The target is an RNA-binding S4 domain-containing protein from Actinomycetes.

Target sequence: MYDVTIRDDSIRLGQFLKLANLIESGAEAKEVIADGLVTVNGEVEIRRGRQLTLGDVVEVGGMSVRVAREEV

Starting nanobody (VHH), numbered sequentially along the chain: QVQLVESGGGLVQAGGSLRLSCAASGRTSIVKRVGWFRQAQGKEREFVATINLRDGSTYYTNSVKGRFTISRDDATNTVYLQMNSLKPEDTAIYYCAANVLAIVNDPTAPKMYHYWGQGTQVTVSS

Predicted starting complex, target first:
Amino acid sequence: MYDVTIRDDSIRLGQFLKLANLIESGAEAKEVIADGLVTVNGEVEIRRGRQLTLGDVVEVGGMSVRVAREEV
Amino acid sequence: QVQLVESGGGLVQAGGSLRLSCAASGRTSIVKRVGWFRQAQGKEREFVATINLRDGSTYYTNSVKGRFTISRDDATNTVYLQMNSLKPEDTAIYYCAANVLAIVNDPTAPKMYHYWGQGTQVTVSS
């Protein structure tokens, strides 16, 4: 599992998957999320607009990524 | 949605050959990698071969190297597994599977594959 930093307090799930380089496009993110391949904190999430906050763990088919923020 | 259908299985004598096909349909543009797995009765599903559809690179489990070849036809969205010099130990249900992620840390792990076919039986008689 590794951290991916975000600039704001939150990010939408679909945007996060692209930011993390887990998928390449919004169309891919939509398909992957809608098919139930993504969990947030261990629960399947089918809404690509789900807001993620610091410390949330996103898992896609064996890859786990945590939402983080750069320390200043 | 991606659908995968395997075909080409059957009964063959030891030393013989079969070619399996994995036909993909649906949103096939999201598929980044196709793998073949097999499961013998009473055993865990095991990795056989994988192909990266972006660069064409392949990887095989040691027990099939030199006997099996994974290949693709992008025009028909079909991946093949050519199986030569078959042994009774190759008897199993063969599954094709698709990976849709841009990054994969272990392409031999079943959990890294997100869509699965129903399987095709291969039986090698001695």

All structures and binding effects described here are computed, not measured.

## Candidate 1

The Ile30→Arg replacement is predicted to be detrimental. In the parent sequence, initially the starting nanobody, Ile30 of CDR1 rests against target Glu28. Arginine might seem a natural partner for that acid, but the variant cannot be placed reliably on the target, so the cause of the loss is unclear. The parent sequence is kept.

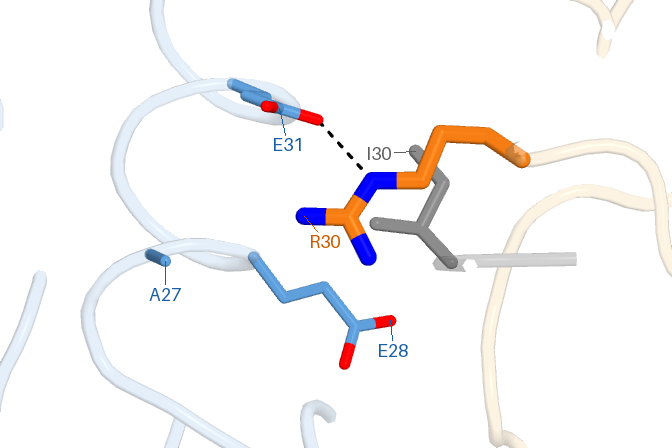
Ile30→Arg beside target Ala27, Glu28 and Glu31, with the old side chain in gray, the new one in orange and target residues in blue. Each close-up shows one of several predicted models, with close polar atoms joined by dashes; a bond that most other predictions lack is treated as absent in the text.

## Candidate 2

The predicted outcome for Arg54→His with Tyr115→His, relative to the parent sequence, is a loss. Arg54 in CDR2 forms a salt bridge with target Glu24, while Tyr115 in CDR3 hydrogen-bonds to target Asp35 and lies against target Leu37. Histidine is shorter than either residue and mostly uncharged, so it may sustain neither polar contact. The variant's binding mode is uncertain, and neither replacement is carried forward.

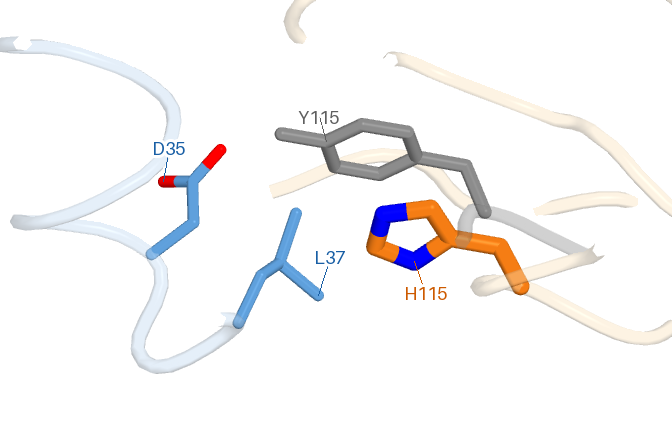
Tyr115→His with target Asp35 and Leu37.

## Candidate 3

Lys32→Ser with Met112→Trp gives a worse predicted binder. Lys32 in CDR1 pairs with target Glu24 and Glu28, and Met112 in CDR3 covers target Gly62 and Met63. No dependable complex emerges for the variant. Serine cannot form salt bridges, and tryptophan may be too bulky for the target's loop, so either could be responsible. Both are discarded.

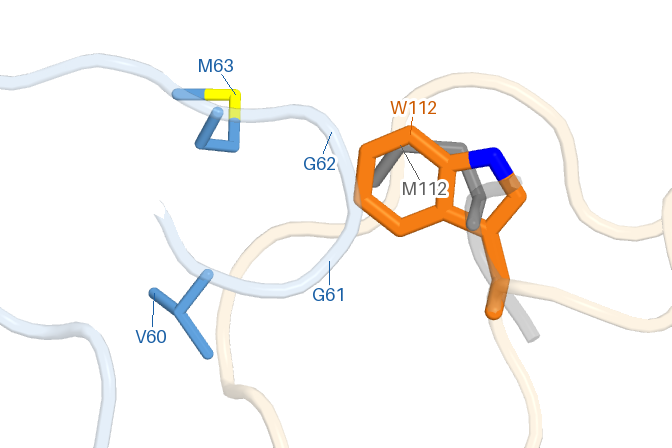
Met112→Trp with target Val60, Gly61, Gly62 and Met63.

## Candidate 4

Given Asn105→Asp and Met112→Phe, both in CDR3, modelled binding stays level. Each new residue keeps its predecessor's partners: Asp105 meets target Met63, and Phe112 meets target Gly62 and Met63. Binder Leu101 gains contact with target Gly61, and binder His114 hydrogen-bonds to that glycine's backbone. However, binder Gln1 loses its hydrogen bond to target Asp35, and binder Lys111 leaves target Gly62. These shifts may cancel, and the parent sequence stands.

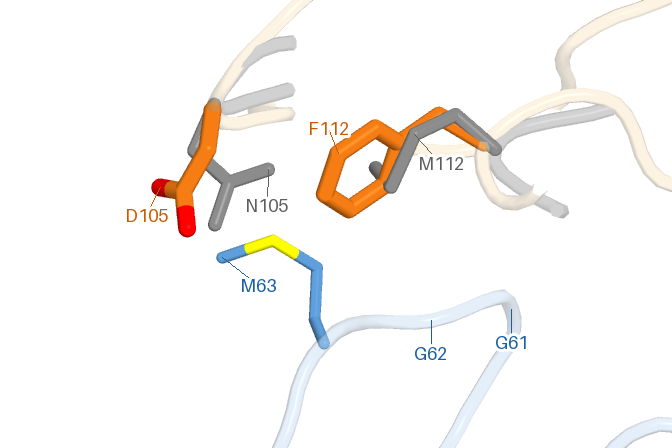
Met112→Phe and Asn105→Asp with target Gly61, Gly62 and Met63.

## Candidate 5

For the Ile103→Ala variant, predicted affinity matches that of the parent sequence. Ile103 in CDR3 sits against target Asn21, whereas alanine only grazes target Asn21 and Met63. The adjacent binder Ala102 picks up contact with target Ile23. A large hydrophobic group beside a polar asparagine apparently contributes little. The replacement is not adopted.

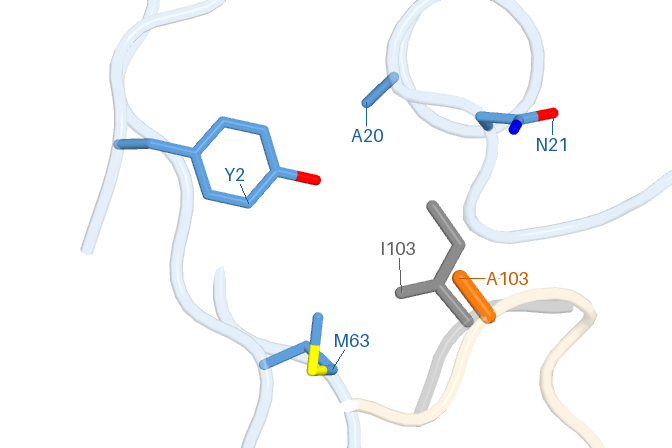
Ile103→Ala with target Tyr2, Ala20, Asn21 and Met63.

## Candidate 6

According to the prediction, the Tyr115→Phe variant binds worse than the parent sequence. Phenylalanine retains the ring that could meet target Leu37 but lacks the hydroxyl for hydrogen bonding to target Asp35. Although the variant's contacts cannot be assigned with confidence, the hydroxyl is the only chemical difference, which suggests that this bond matters. Tyr115 is retained.

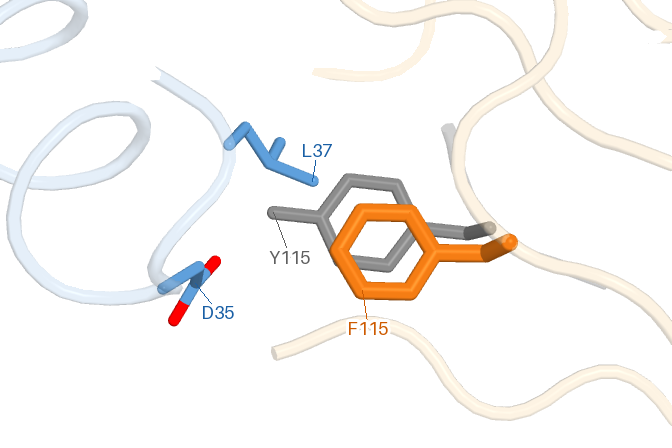
Tyr115→Phe with target Asp35 and Leu37.

## Candidate 7

Leu101→Tyr with Ala102→Gln is computed to be detrimental. In CDR3, Leu101 makes hydrophobic contact with target Val60 and Met63, and Ala102 shares a main-chain hydrogen bond with target Leu22. Such a bond requires close approach, which larger side chains could obstruct, though there is no trustworthy model of the variant complex to confirm this. The parent sequence is unchanged.

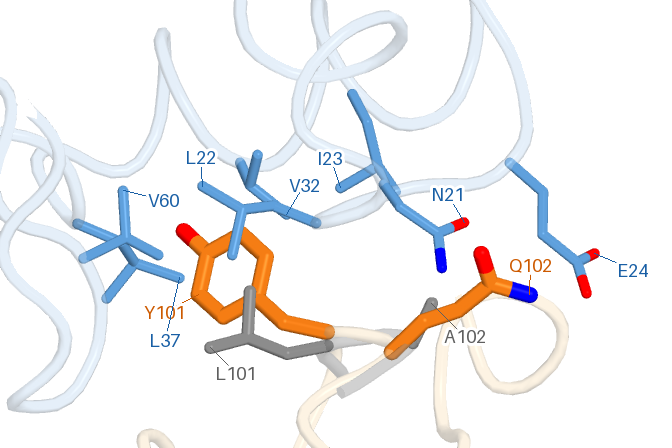
Leu101→Tyr and Ala102→Gln with target Asn21, Leu22, Ile23, Glu24, Val32, Leu37 and Val60.

## Candidate 8

The predicted outcome for His114→Val, compared with the parent sequence, is a gain. His114 in CDR3 touches target Leu37 and Gly61. Valine keeps only the leucine contact, for which a compact nonpolar side chain is plausibly better suited.

Contacts also shift in CDR1. Arg27 moves its salt bridge from target Glu31 to target Asp35, Ser29 hydrogen-bonds to target Glu31, and Ile30 leaves target Glu28. Framework Gln1 loses its bond to target Asp35. The benefit therefore need not be wholly local. This variant becomes the parent sequence.

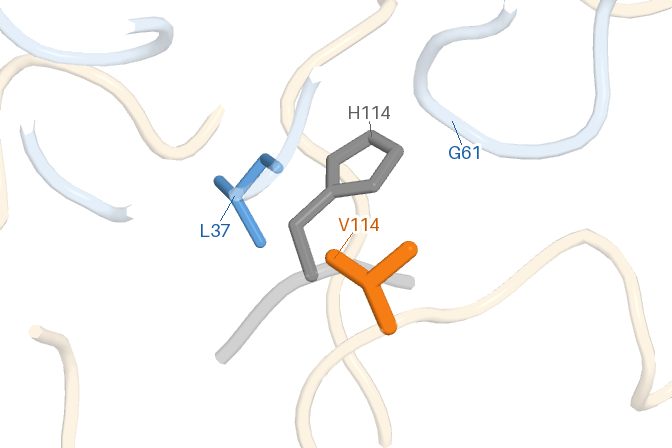
His114→Val with target Leu37 and Gly61.

## Candidate 9

Pro110→Glu with Met112→His gives a better predicted binder. In the current parent sequence, Met112 contacts only target Gly62. His112 instead hydrogen-bonds to the backbone of target Gly61 and leans on target Met63. Glycine leaves its backbone accessible, which may favor a polar ring able to both bond and pack.

Position 110, also in CDR3, has no lasting target contact before or after, but removing proline could alter the loop, so the credit cannot be divided. In CDR1, Arg27 returns from target Asp35 to Glu31, Ile30 regains target Glu28, and Ser29 loses its hydrogen bond. Both replacements are carried forward.

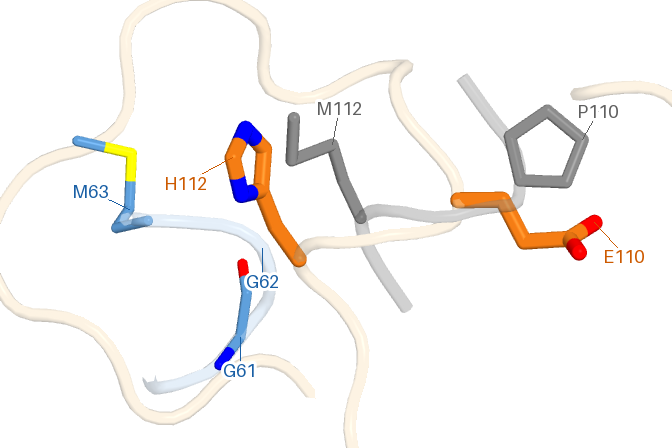
Met112→His and Pro110→Glu with target Gly61, Gly62 and Met63.

## Candidate 10

Given Ile103→Thr and Lys111→Tyr in CDR3, modelled binding drops. Binder residue 103 still only brushes target Asn21, and Tyr111 lies on target Gly62 as lysine does, so the contacts do not explain the result. The earlier tolerance of alanine at 103 hints that losing the lysine, perhaps its charge, is the costlier change. Neither replacement is kept.

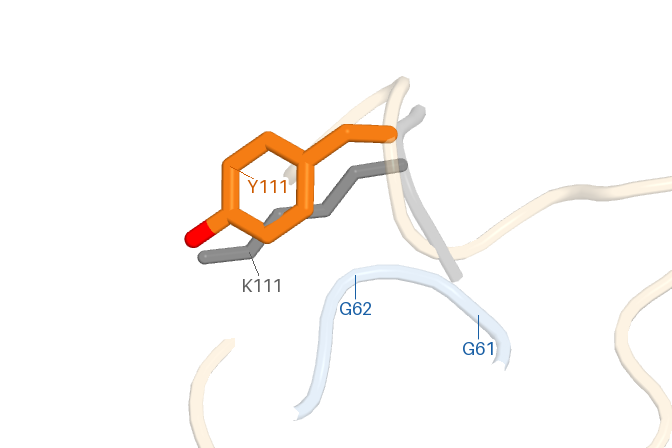
Lys111→Tyr with target Gly61 and Gly62.

## Candidate 11

For Leu101→Trp with Tyr115→Val, predicted affinity falls far below that of the parent sequence. Binder Leu101 nestles among target Leu22, Val60, Gly61 and Met63, where tryptophan may not fit. Valine at binder position 115 removes both the ring and the hydroxyl that serve target Leu37 and Asp35. The variant has no well-defined placement, consistent with damage at both sites, and is set aside.

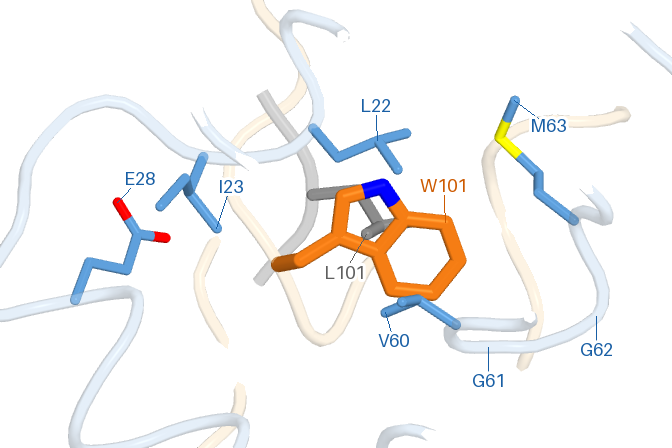
Leu101→Trp with target Leu22, Ile23, Glu28 and Val60 through Met63.

## Candidate 12

The variant carrying Lys32→Asn and Ile103→Ser is predicted to bind worse than the parent sequence. Binder Asn32 loses the lysine's salt bridges to target Glu24 and Glu28 and scarcely reaches the former. Binder Ser103 gives up an already marginal contact with target Asn21. New salt bridges, from binder Arg27 to target Asp35 and from binder Arg54 to target Glu28, evidently do not compensate. The lost charge is the likelier cause, and the parent sequence stands.

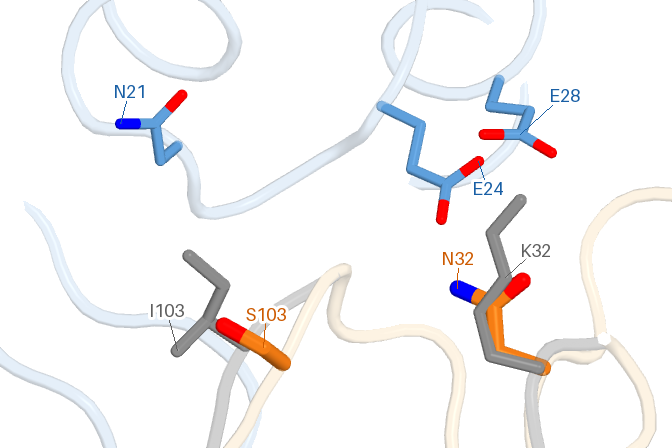
Lys32→Asn and Ile103→Ser with target Asn21, Glu24 and Glu28.

## Candidate 13

Arg27→His with Ser29→Tyr, both in CDR1, is computed to be strongly detrimental. Arg27 lies along target Glu31 and forms a salt bridge with it, while Ser29 just skims target Glu28. Histidine probably forfeits the charge pairing, and tyrosine may crowd the target's helix, but the variant's orientation is too uncertain to tell. Both are discarded.

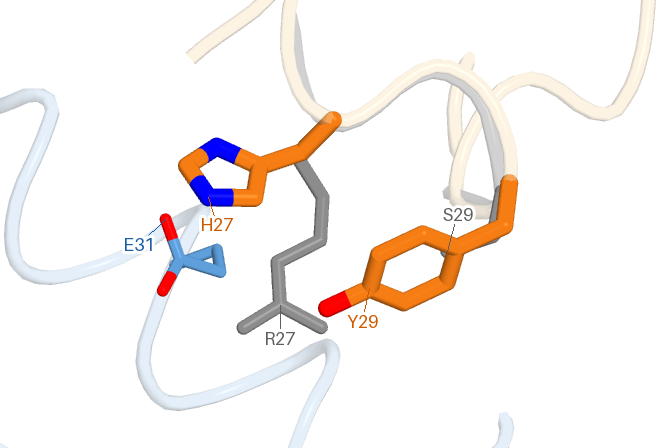
Ser29→Tyr and Arg27→His near target Glu31, with the variant superimposed on the pose of the parent sequence.

## Candidate 14

The predicted outcome for Arg27→Asn with His112→Val, against the parent sequence, is a loss. Binder Asn27 makes only glancing contact with target Glu31 and Asp35, with no salt bridge. Binder Val112 hardly meets target Gly61 and Gly62, and lacks the histidine's hydrogen bond and its contact with target Met63.

The main-chain bond between binder Ala102 and target Leu22 also disappears, although binder Asn99 gains a hydrogen bond to the backbone of target Gly61. Both shortened side chains may contribute to the loss, and neither is adopted.

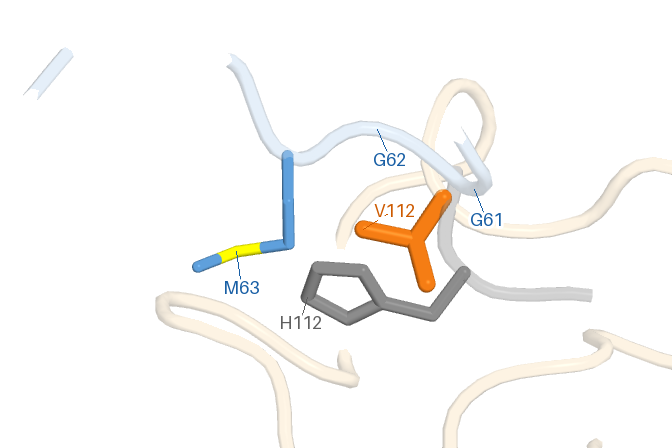
His112→Val with target Gly61, Gly62 and Met63.

## Candidate 15

Arg33→Ala with Thr108→Ser gives a better predicted binder. Neither position 33 in CDR1 nor position 108 in CDR3 engages the target consistently, before or after, and the only contact change is that binder Leu101 leaves target Leu22. The contacts do not account for the gain, although an indirect effect on loop shape is possible. Both replacements enter the parent sequence.

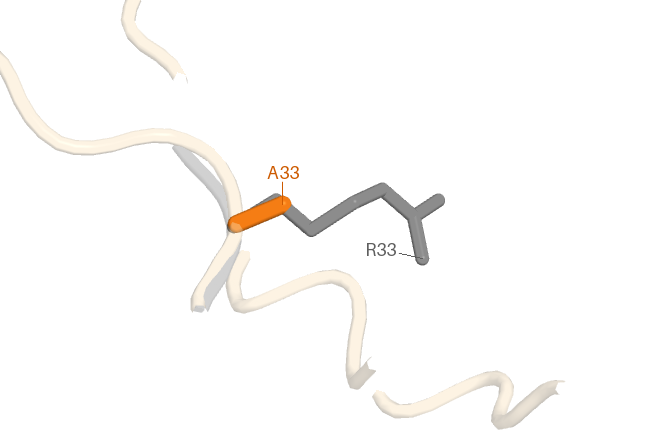
Arg33→Ala, with no target residue near enough to be drawn.

## Candidate 16

Given Arg54→Lys and Asn99→His, modelled binding rises. Lys54 in CDR2 preserves the salt bridge to target Glu24 and also settles against that residue, suggesting a closer fit with the same charge. Position 99 in CDR3 has no persistent target contact as either residue, but an indirect contribution cannot be excluded. Both replacements are kept.

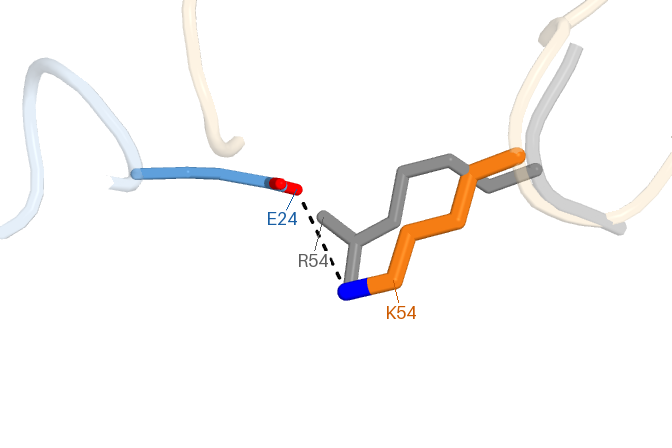
Arg54→Lys with target Glu24.

## Final design and target preferences

Candidate 16 is the best design overall, with a confidently modelled interface and far better predicted binding than the starting nanobody. It carries Arg33→Ala, Arg54→Lys, Asn99→His, Thr108→Ser, Pro110→Glu, Met112→His and His114→Val.

Final sequence: QVQLVESGGGLVQAGGSLRLSCAASGRTSIVKAVGWFRQAQGKEREFVATINLKDGSTYYTNSVKGRFTISRDDATNTVYLQMNSLKPEDTAIYYCAAHVLAIVNDPSAEKHYVYWGQGTQVTVSS

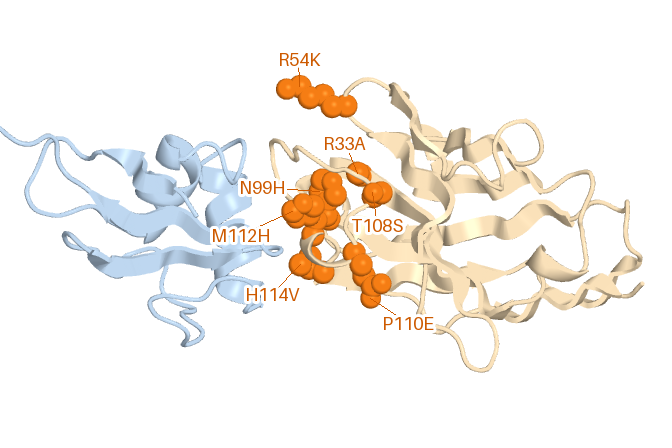
The whole final complex, with the target in pale blue, the binder in pale orange and side chains that differ from the start as orange spheres.

The predictions favor long, positively charged side chains facing the target's acidic patch: binder Arg27 against target Glu31, binder Lys32 between target Glu24 and Glu28, and binder Lys54 against target Glu24. Extra charge is not automatically helpful, since binder position 30, lying across target Glu28, Glu31 and Val32, fares better as isoleucine than as arginine.

In CDR3, they favor modestly sized aliphatic residues on hydrophobic surfaces, with Leu101 on target Val60 and Met63 and Val114 on target Leu37. Binder Val100 meets target Val32 but is never varied. Hydrogen bonds complete the interface, from binder Tyr115 to target Asp35, from binder His112 to the backbone of target Gly61, and between the main chains of binder Ala102 and target Leu22. Binder position 103 appears to need little side chain.

The clearest changes to avoid in the binder are removing the Tyr115 hydroxyl and placing arginine at 30, each tested alone. On the weaker evidence of paired replacements, the predictions also disfavor removing positive charge at 27, 32, 54 or 111, adding bulk at 29, 101 or 102, and using tryptophan or valine at 112.